# Designing a minibinder against UPF0102 protein BRCON_2851

The target is the bacterial UPF0102 protein BRCON_2851: MDGCPDRKEFRSSRETGNFGETAAARFLYDRGYRILQRNYHCPAGEVDIIAEDHGTICFVEVKTRSQDFLRAPEDAVDAEKQRRMRATARHYLSRYRDVGSVRFDIVSVVLASTDTIELIELRTDVFPWEP

The starting minibinder is: MLRRRRRFPFGAPDPEFLAQLSDDERVAYMRQVGLDEDSDWVLVADVTEDADGNERARLRKVPR

Backbone model:
Amino acid sequence: MDGCPDRKEFRSSRETGNFGETAAARFLYDRGYRILQRNYHCPAGEVDIIAEDHGTICFVEVKTRSQDFLRAPEDAVDAEKQRRMRATARHYLSRYRDVGSVRFDIVSVVLASTDTIELIELRTDVFPWEP
Amino acid sequence: MLRRRRRFPFGAPDPEFLAQLSDDERVAYMRQVGLDEDSDWVLVADVTEDADGNERARLRKVPR
Repeated sequence: MDGCPDRKEFRSSRETGNFGETAAARFLYDRGYRILQRNYHCPAGEVDIIAEDHGTICFVEVKTRSQDFLRAPEDAVDAEKQRRMRATARHYLSRYRDVGSVRFDIVSVVLASTDTIELIELRTDVFPWEP
Repeated sequence: MLRRRRRFPFGAPDPEFLAQLSDDERVAYMRQVGLDEDSDWVLVADVTEDADGNERARLRKVPR
């Protein structure tokens, strides 16, 4: 890779950032989701976690926040982001003949001032699937 | 009784889940949830569900 260690201090908890996504995956796993793929990339965009929940394919965005963003107004997924996430889902699903239900979920992970996770919130079905 | 919050050990070992992690990710994760050998605590989640079906898990360390 490019090897830019000068940003290591500002993101001194890069493992904590990765831990946020890992904790989200663990939380979903405990909920009965089956993790199909993480960090999916395609020309249309990327999705943090792709999982199955009782036959529904869920495209999950993980948002990591610091400190007091816990009570911030709900961040609606704007139309541009919705369009990108739908396009990414279409790329992933193109390899399947019979696609059942599709859903878009958000997991918010709130970190304390250190590398400790304070809160995880799951919001399901945050905007509709449009094939 | 089904509407009250529930607890589960967020850091309970699960070999199938841990096997999905890279070595570096696994080491960092285990340390942060209290699964490493030096921790005398474990990370526990208190989970509640709201009226819209969204879930919220508040995490805290509890003594082993």

All structures and effects on binding described here are computed predictions, not measurements.

## The binder's loops and pairing strand

What happens with the swap D36->E in a binder loop? The mutant ranks far worse than the reference, meaning the best design so far, here the starting one. D36 has no lasting contact with the target, yet with a slightly longer side chain the binder cannot be placed reliably. The contacts do not explain this.

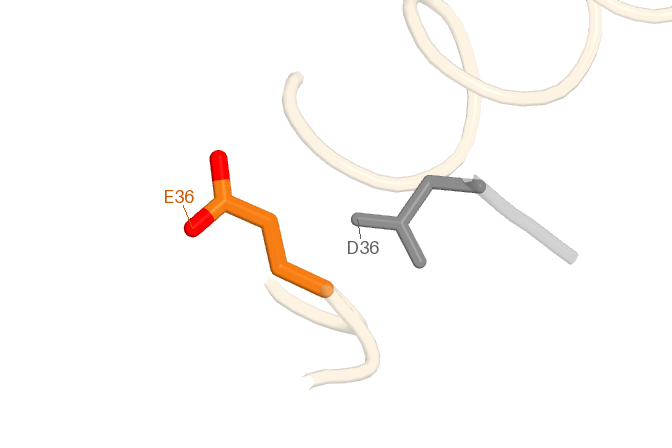
D36->E laid onto the earlier pose, with the old side chain gray and the new one orange; target residues, blue in other close-ups, are too distant to appear. Throughout, dashed lines are the polar contacts of just the one model drawn; the text follows the consensus of the predictions, so the two can differ.

How does the binder fare with Q32->M in helix 2 and E55->W in strand 3? It ranks about the same, so the reference stays. M32 reaches beyond target F19 to A23 and I117, while W55 trades a salt bridge to target R31 for packing against F27 and L122. Binder F8, E16 and F17 lose contacts, which may offset the gains.

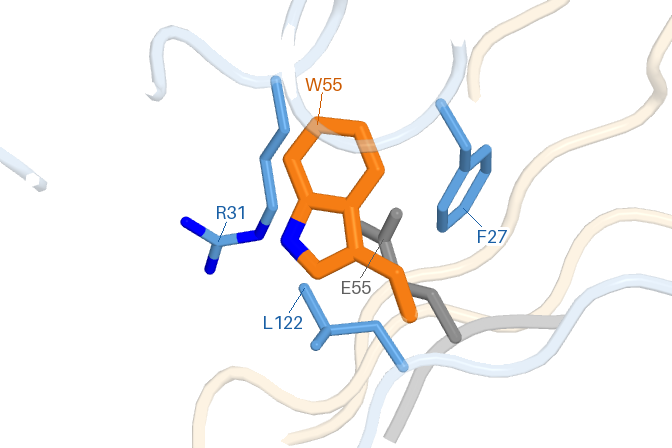
E55->W beside target F27, R31 and L122.

What about D14->A and L21->N in loops, with N54->G and E55->N in strand 3? Predicted affinity is far lower, and no dependable pose emerges. The original side chains meet target Y29, T22, R123 and R31, respectively, so the swaps may loosen several anchors at once.

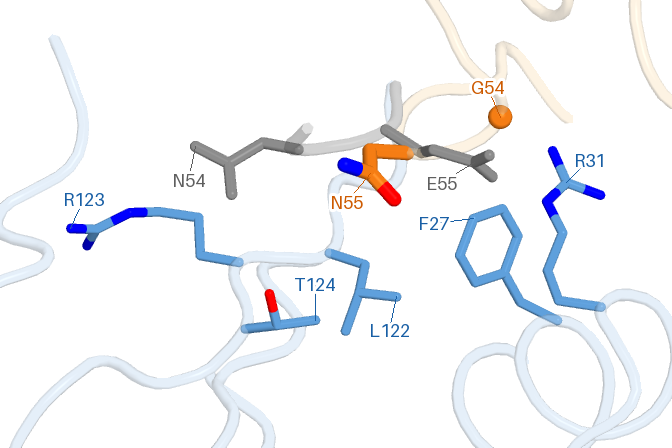
E55->N and N54->G near target F27, R31 and L122 to T124.

Suppose the swaps are R6->N in strand 1, L21->D, N54->S and L59->A in strand 3: what then? This mutant ranks far worse, and its placement is uncertain. Losing the leucines that cover target T22, I117 and I120 is a plausible cause, though neither swap is tested alone.

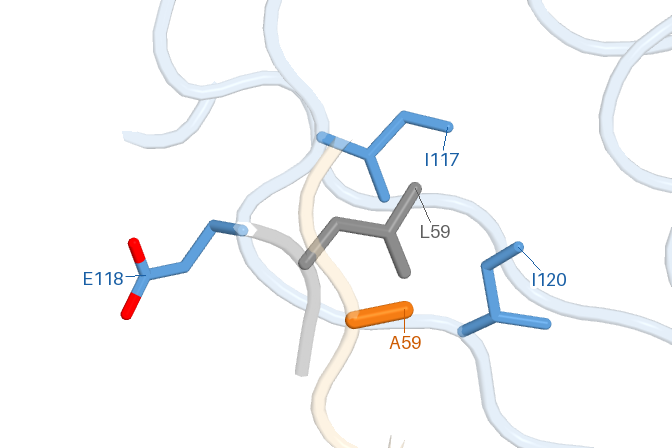
L59->A beside target I117, E118 and I120.

Does K61->L, further along strand 3, make a difference? It is predicted to impair binding. The lysine only grazes target T116, the leucine finds no regular partner, and binder F17 loses contact with target T22. These small changes offer no clear explanation.

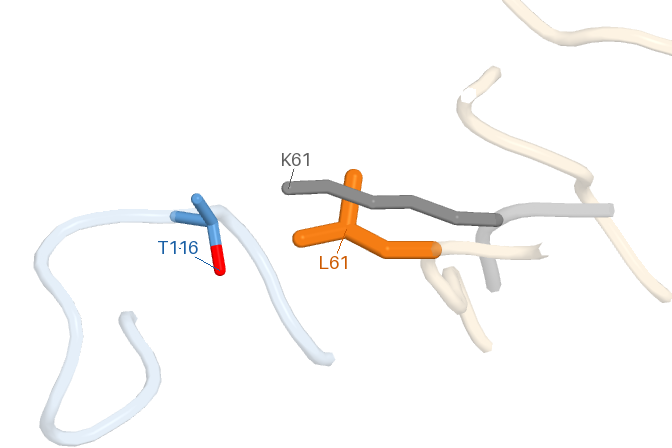
K61->L near target T116.

## Along the target's helix

What comes of F10->Y in a loop, F17->I in helix 1, A28->G in helix 2 and L59->Y? By the model, binding is far less likely. Y10 gives up the phenylalanine's contacts with target A23, F27 and I120, and I17 leaves target T22, R26 and Y29, keeping A25 and reaching I35. Y59 preserves the strand pairing. The two phenylalanines may fit this helix better, and glycine may also destabilize the binder's own helix.

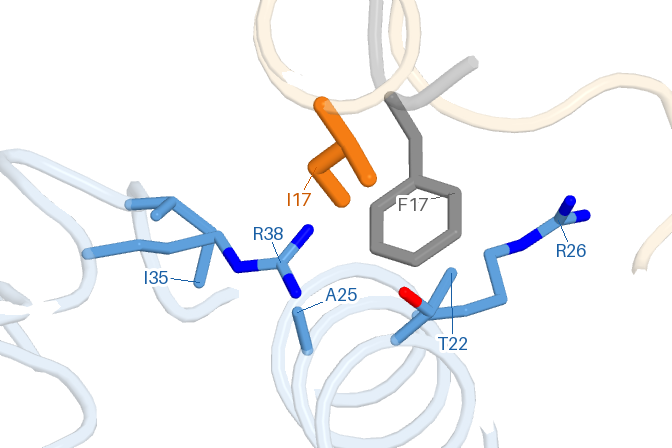
F17->I near target T22, A25, R26, I35 and R38, with the old binder laid onto the new pose.

How do A28->R and the loop swap D52->N work together? The mutant ranks better and becomes the reference. Where alanine has no steady partner, R28 lies against target F19, while N52 just brushes target T124. Binder F8, E16 and F17 shed some contacts. Arginine's reach is a likely benefit, but this pair cannot separate the two swaps.

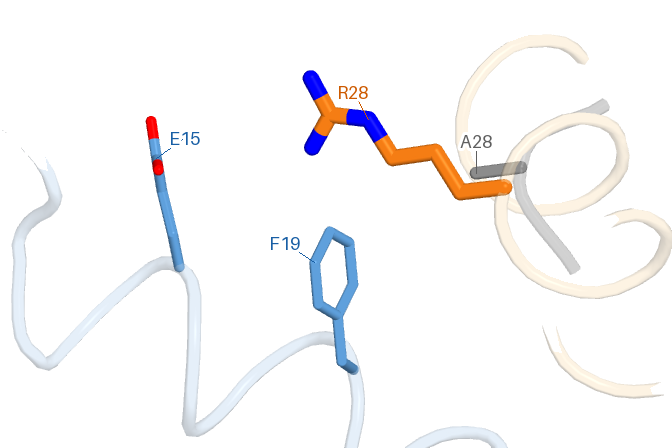
A28->R beside target E15 and F19.

Where do E16->L in helix 1, R28->V, and E55->Q and R56->H in strand 3 take this reference? Predicted affinity is lower. V28 touches target E15 instead of F19, and the strand swaps remove salt bridges to target R31 and E121. Position 16 stays at the fringe of target Y29. Any of the losses could contribute.

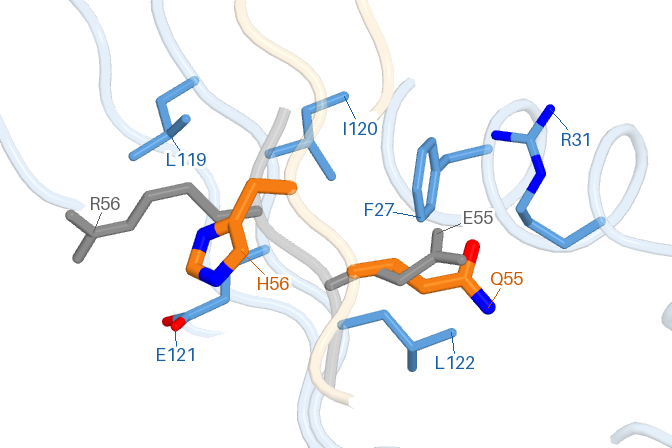
E55->Q and R56->H near target F27, R31 and L119 to L122.

What does adding a hydroxyl through F8->Y in strand 1 do? It is predicted to improve binding and is carried forward. F8 has no consistent contact in the reference, whereas Y8 lightly touches target F27 and D30. A ring with a polar tip may suit this boundary between aromatic and acidic residues.

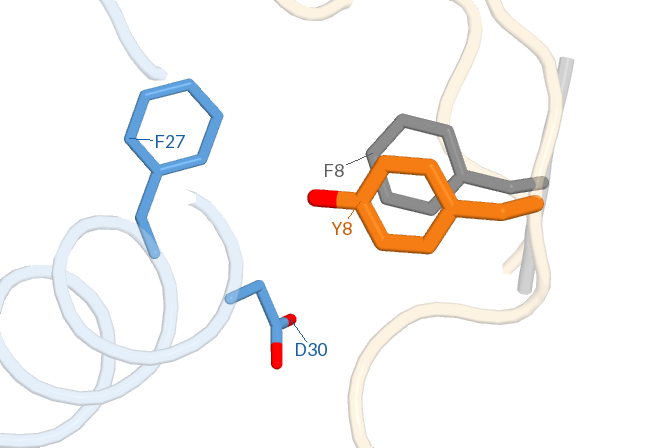
F8->Y beside target F27 and D30.

## Between the target's helix and strand

What follows from trimming a side chain with E55->A? The ranking is essentially unchanged, and the swap is not kept. The salt bridge to target R31 disappears, but alanine still touches target F27 and R31 and keeps the backbone hydrogen bond to L122. That salt bridge therefore seems dispensable.

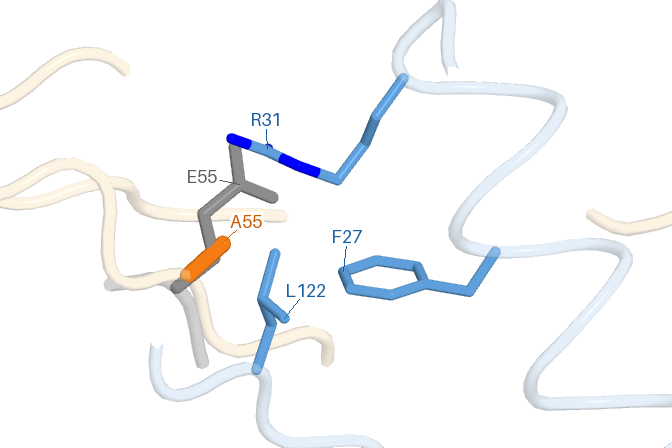
E55->A beside target F27, R31 and L122.

And if E55->A comes with Y29->F and Q32->A in helix 2, plus L59->F? This mutant ranks better, and all four swaps enter the reference. Binder F29 stays against target T22 and R26 without the tyrosine's hydrogen bond, and A32 sits by target F19 and D115. F59 spans target I117, L119 and I120, though its backbone bond to E118 is lost. Elsewhere, binder Y8 and F10 gain hydrogen bonds to target D30 and R26, and binder R28 forms a salt bridge with target D115. No single swap can take the credit.

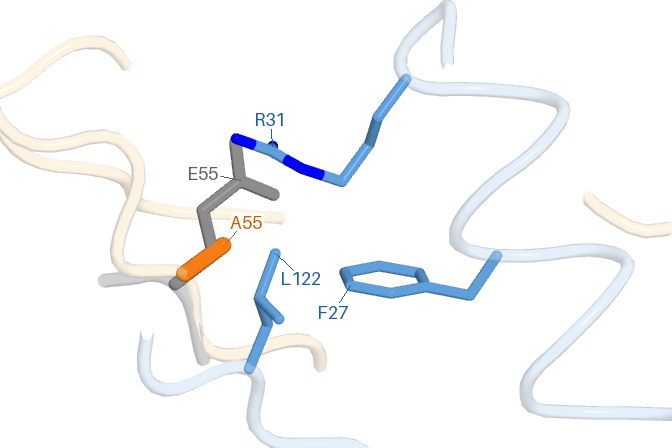
E55->A in the combined mutant, with target F27, R31 and L122.

How does the interface respond to A32->Y? The mutant is far less likely to bind, by the model. Tyrosine touches target F19 and D115 just as alanine does, but binder R28 loses its salt bridge, and binder V47 and G53 lose contacts with target F27 and R31. The large ring probably shifts the binder out of its close fit.

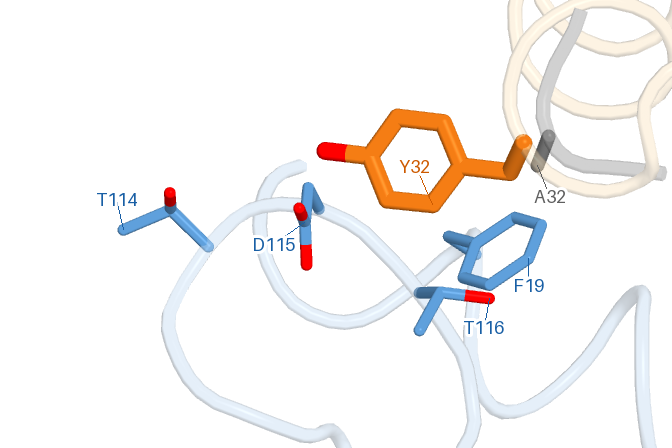
A32->Y among target F19, T114, D115 and T116.

What is the effect of R28->A, which restores the starting residue? Predicted affinity falls sharply. Arginine bonds to the backbone of target E15 and pairs with D115, while alanine only skims target F19. This swap isolates position 28 and suggests that a long, positive side chain is valuable for linking the target's helix and loop.

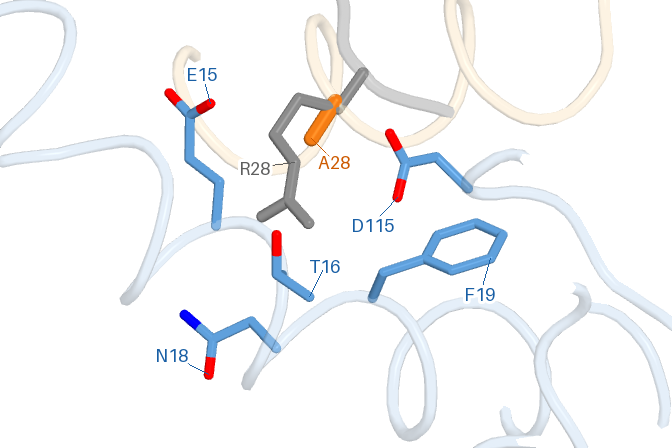
R28->A near target E15, T16, N18, F19 and D115.

Does A55->N change the ranking? The mutant ranks worse. Asparagine adds a hydrogen bond to target R31, but binder E49 loses its salt bridge to that same residue, and binder L43 and V47 part from target I117 and F27. A new bond can apparently cost more nearby than it supplies.

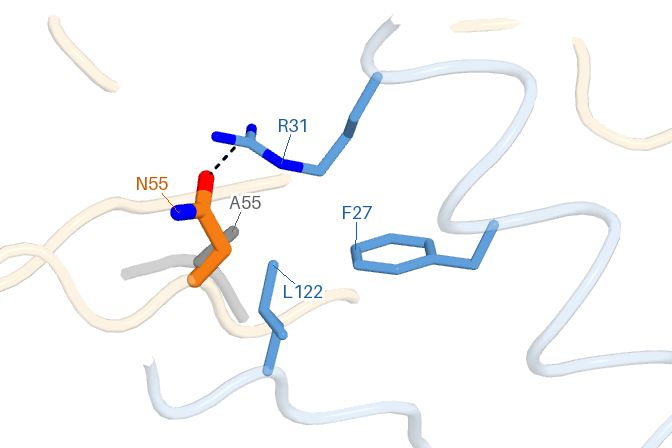
A55->N beside target F27, R31 and L122.

What happens when R6->E, L43->F, R58->Y and F59->A alter all three binder strands? Together they are predicted to impair binding greatly. A59 regains the backbone bond to target E118 but no longer covers L119 or I120, and F43 makes only glancing contact with target I117. Y58 settles against target L119, and position 6 remains out of contact. Thinner hydrophobic cover on the target's strand is a reasonable explanation.

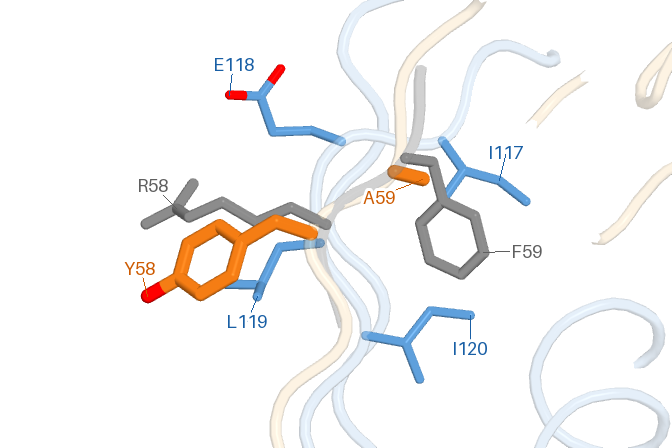
F59->A and R58->Y along target I117 to I120.

How about the loop swap A12->G with R28->M, F29->Y and A55->S? The mutant ranks far worse. G12 keeps its backbone bond to target R26, and binder Y29 and S55 add hydrogen bonds to target R26 and R31. M28 rests on target F19 but cannot replace arginine's bonds to E15 and D115. That loss echoes R28->A, although the other swaps may contribute.

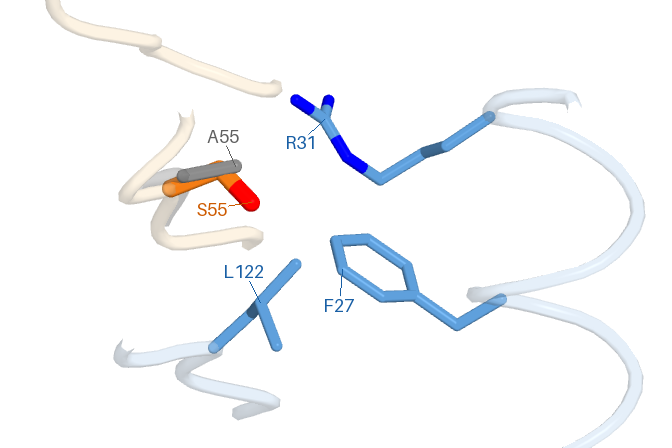
A55->S beside target F27, R31 and L122.

What if F29->Y and A55->E return two positions to their starting residues? Binding is less likely, by the model. The hydrogen bond to target R26 and the salt bridge to R31 return, but binder F10 loses its backbone bond to R26, and binder L43 and V47 lose their packing. Since E55->A alone is neutral in an earlier reference, position 29 may matter more, though it is not isolated here.

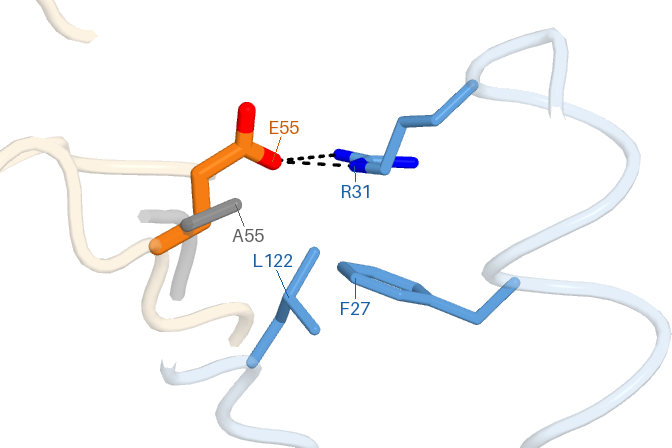
A55->E beside target F27, R31 and L122.

## The binder's aromatic side chains around target R26

How does a mutant with R6->K, F17->I, F29->R and N54->S compare? Its predicted affinity is far lower. I17 and R29 make only faint contacts where the phenylalanines lie against the target's helix, and binder F10 and A12 lose their backbone bonds to target R26. S54 keeps the bonds to target T124 and K6 has no steady partner, so the missing rings are the likelier cause.

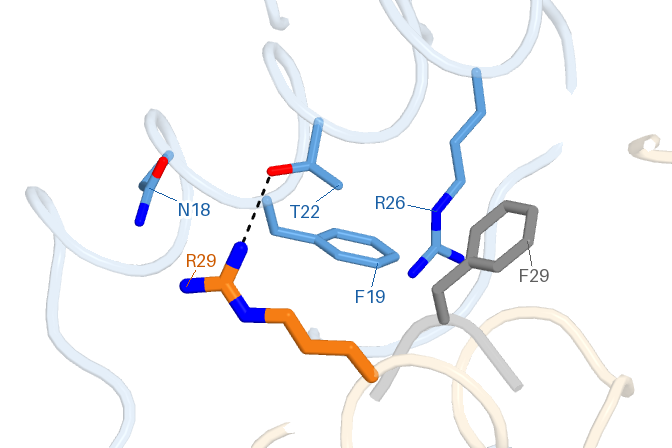
F29->R near target N18, F19, T22 and R26.

What results from F10->Q, F17->R, N54->V and A55->M? The mutant ranks far worse, and the model finds no trustworthy arrangement for the complex. Polar side chains replace two rings that flank target R26, and valine cannot make asparagine's side-chain hydrogen bonds near target T124. These are plausible costs, but their shares are unknown.

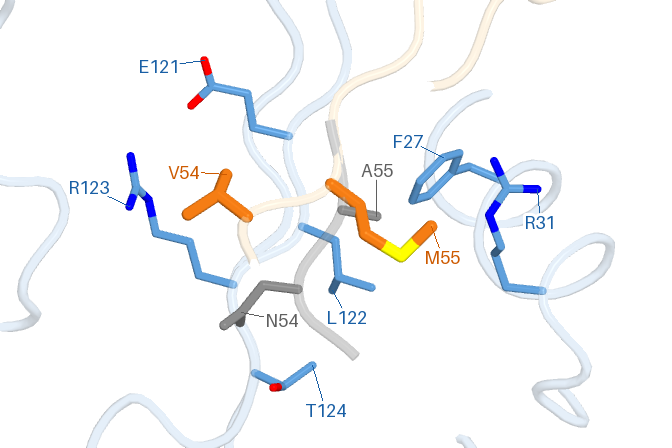
A55->M and N54->V near target F27, R31 and E121 to T124.

## What this target wants from a binder

The best design carries F8->Y, A28->R, Y29->F, Q32->A, D52->N, E55->A and L59->F. It ranks far better than the start, and its interface is predicted with confidence.

Its sequence is: MLRRRRRYPFGAPDPEFLAQLSDDERVRFMRAVGLDEDSDWVLVADVTEDANGNARARFRKVPR

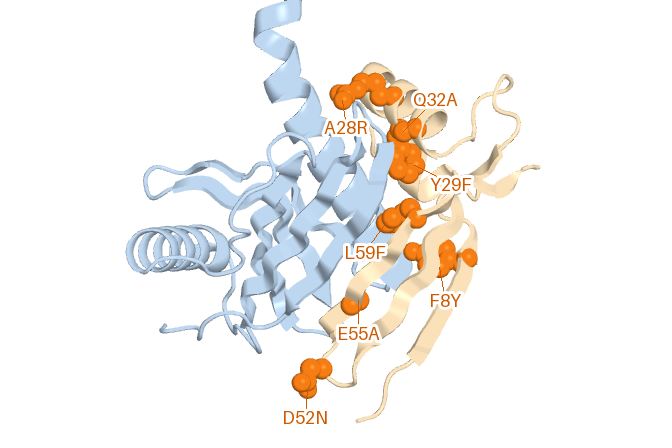
The final complex, with the target pale blue, the binder pale orange and side chains that differ from the start as orange spheres.

Along the target's helix, the predictions favor phenylalanines at binder positions 10, 17 and 29, surrounding target R26. They also favor tyrosine at 8 beside target D30, arginine at 28 reaching target E15 and D115, and a small residue at 32 next to target F19. Binder D14, L21 and E25 complete this face against target Y29, T22 and R38.

Along the target's strand, the favored design pairs the backbones of binder A55 and A57 with target L122 and I120, and places a large hydrophobic side chain at 59 over target I117, L119 and I120. Alanine is enough at 55, with binder E49 supplying the salt bridge to target R31.

The predictions argue against tyrosine at 32, removing the arginine at 28 and asparagine at 55. Combinations that strip the aromatic rings or shrink position 59 also fare poorly. Binder D36 and K61 are best retained despite making little contact, and any added hydrogen bond should be weighed against the packing it may displace.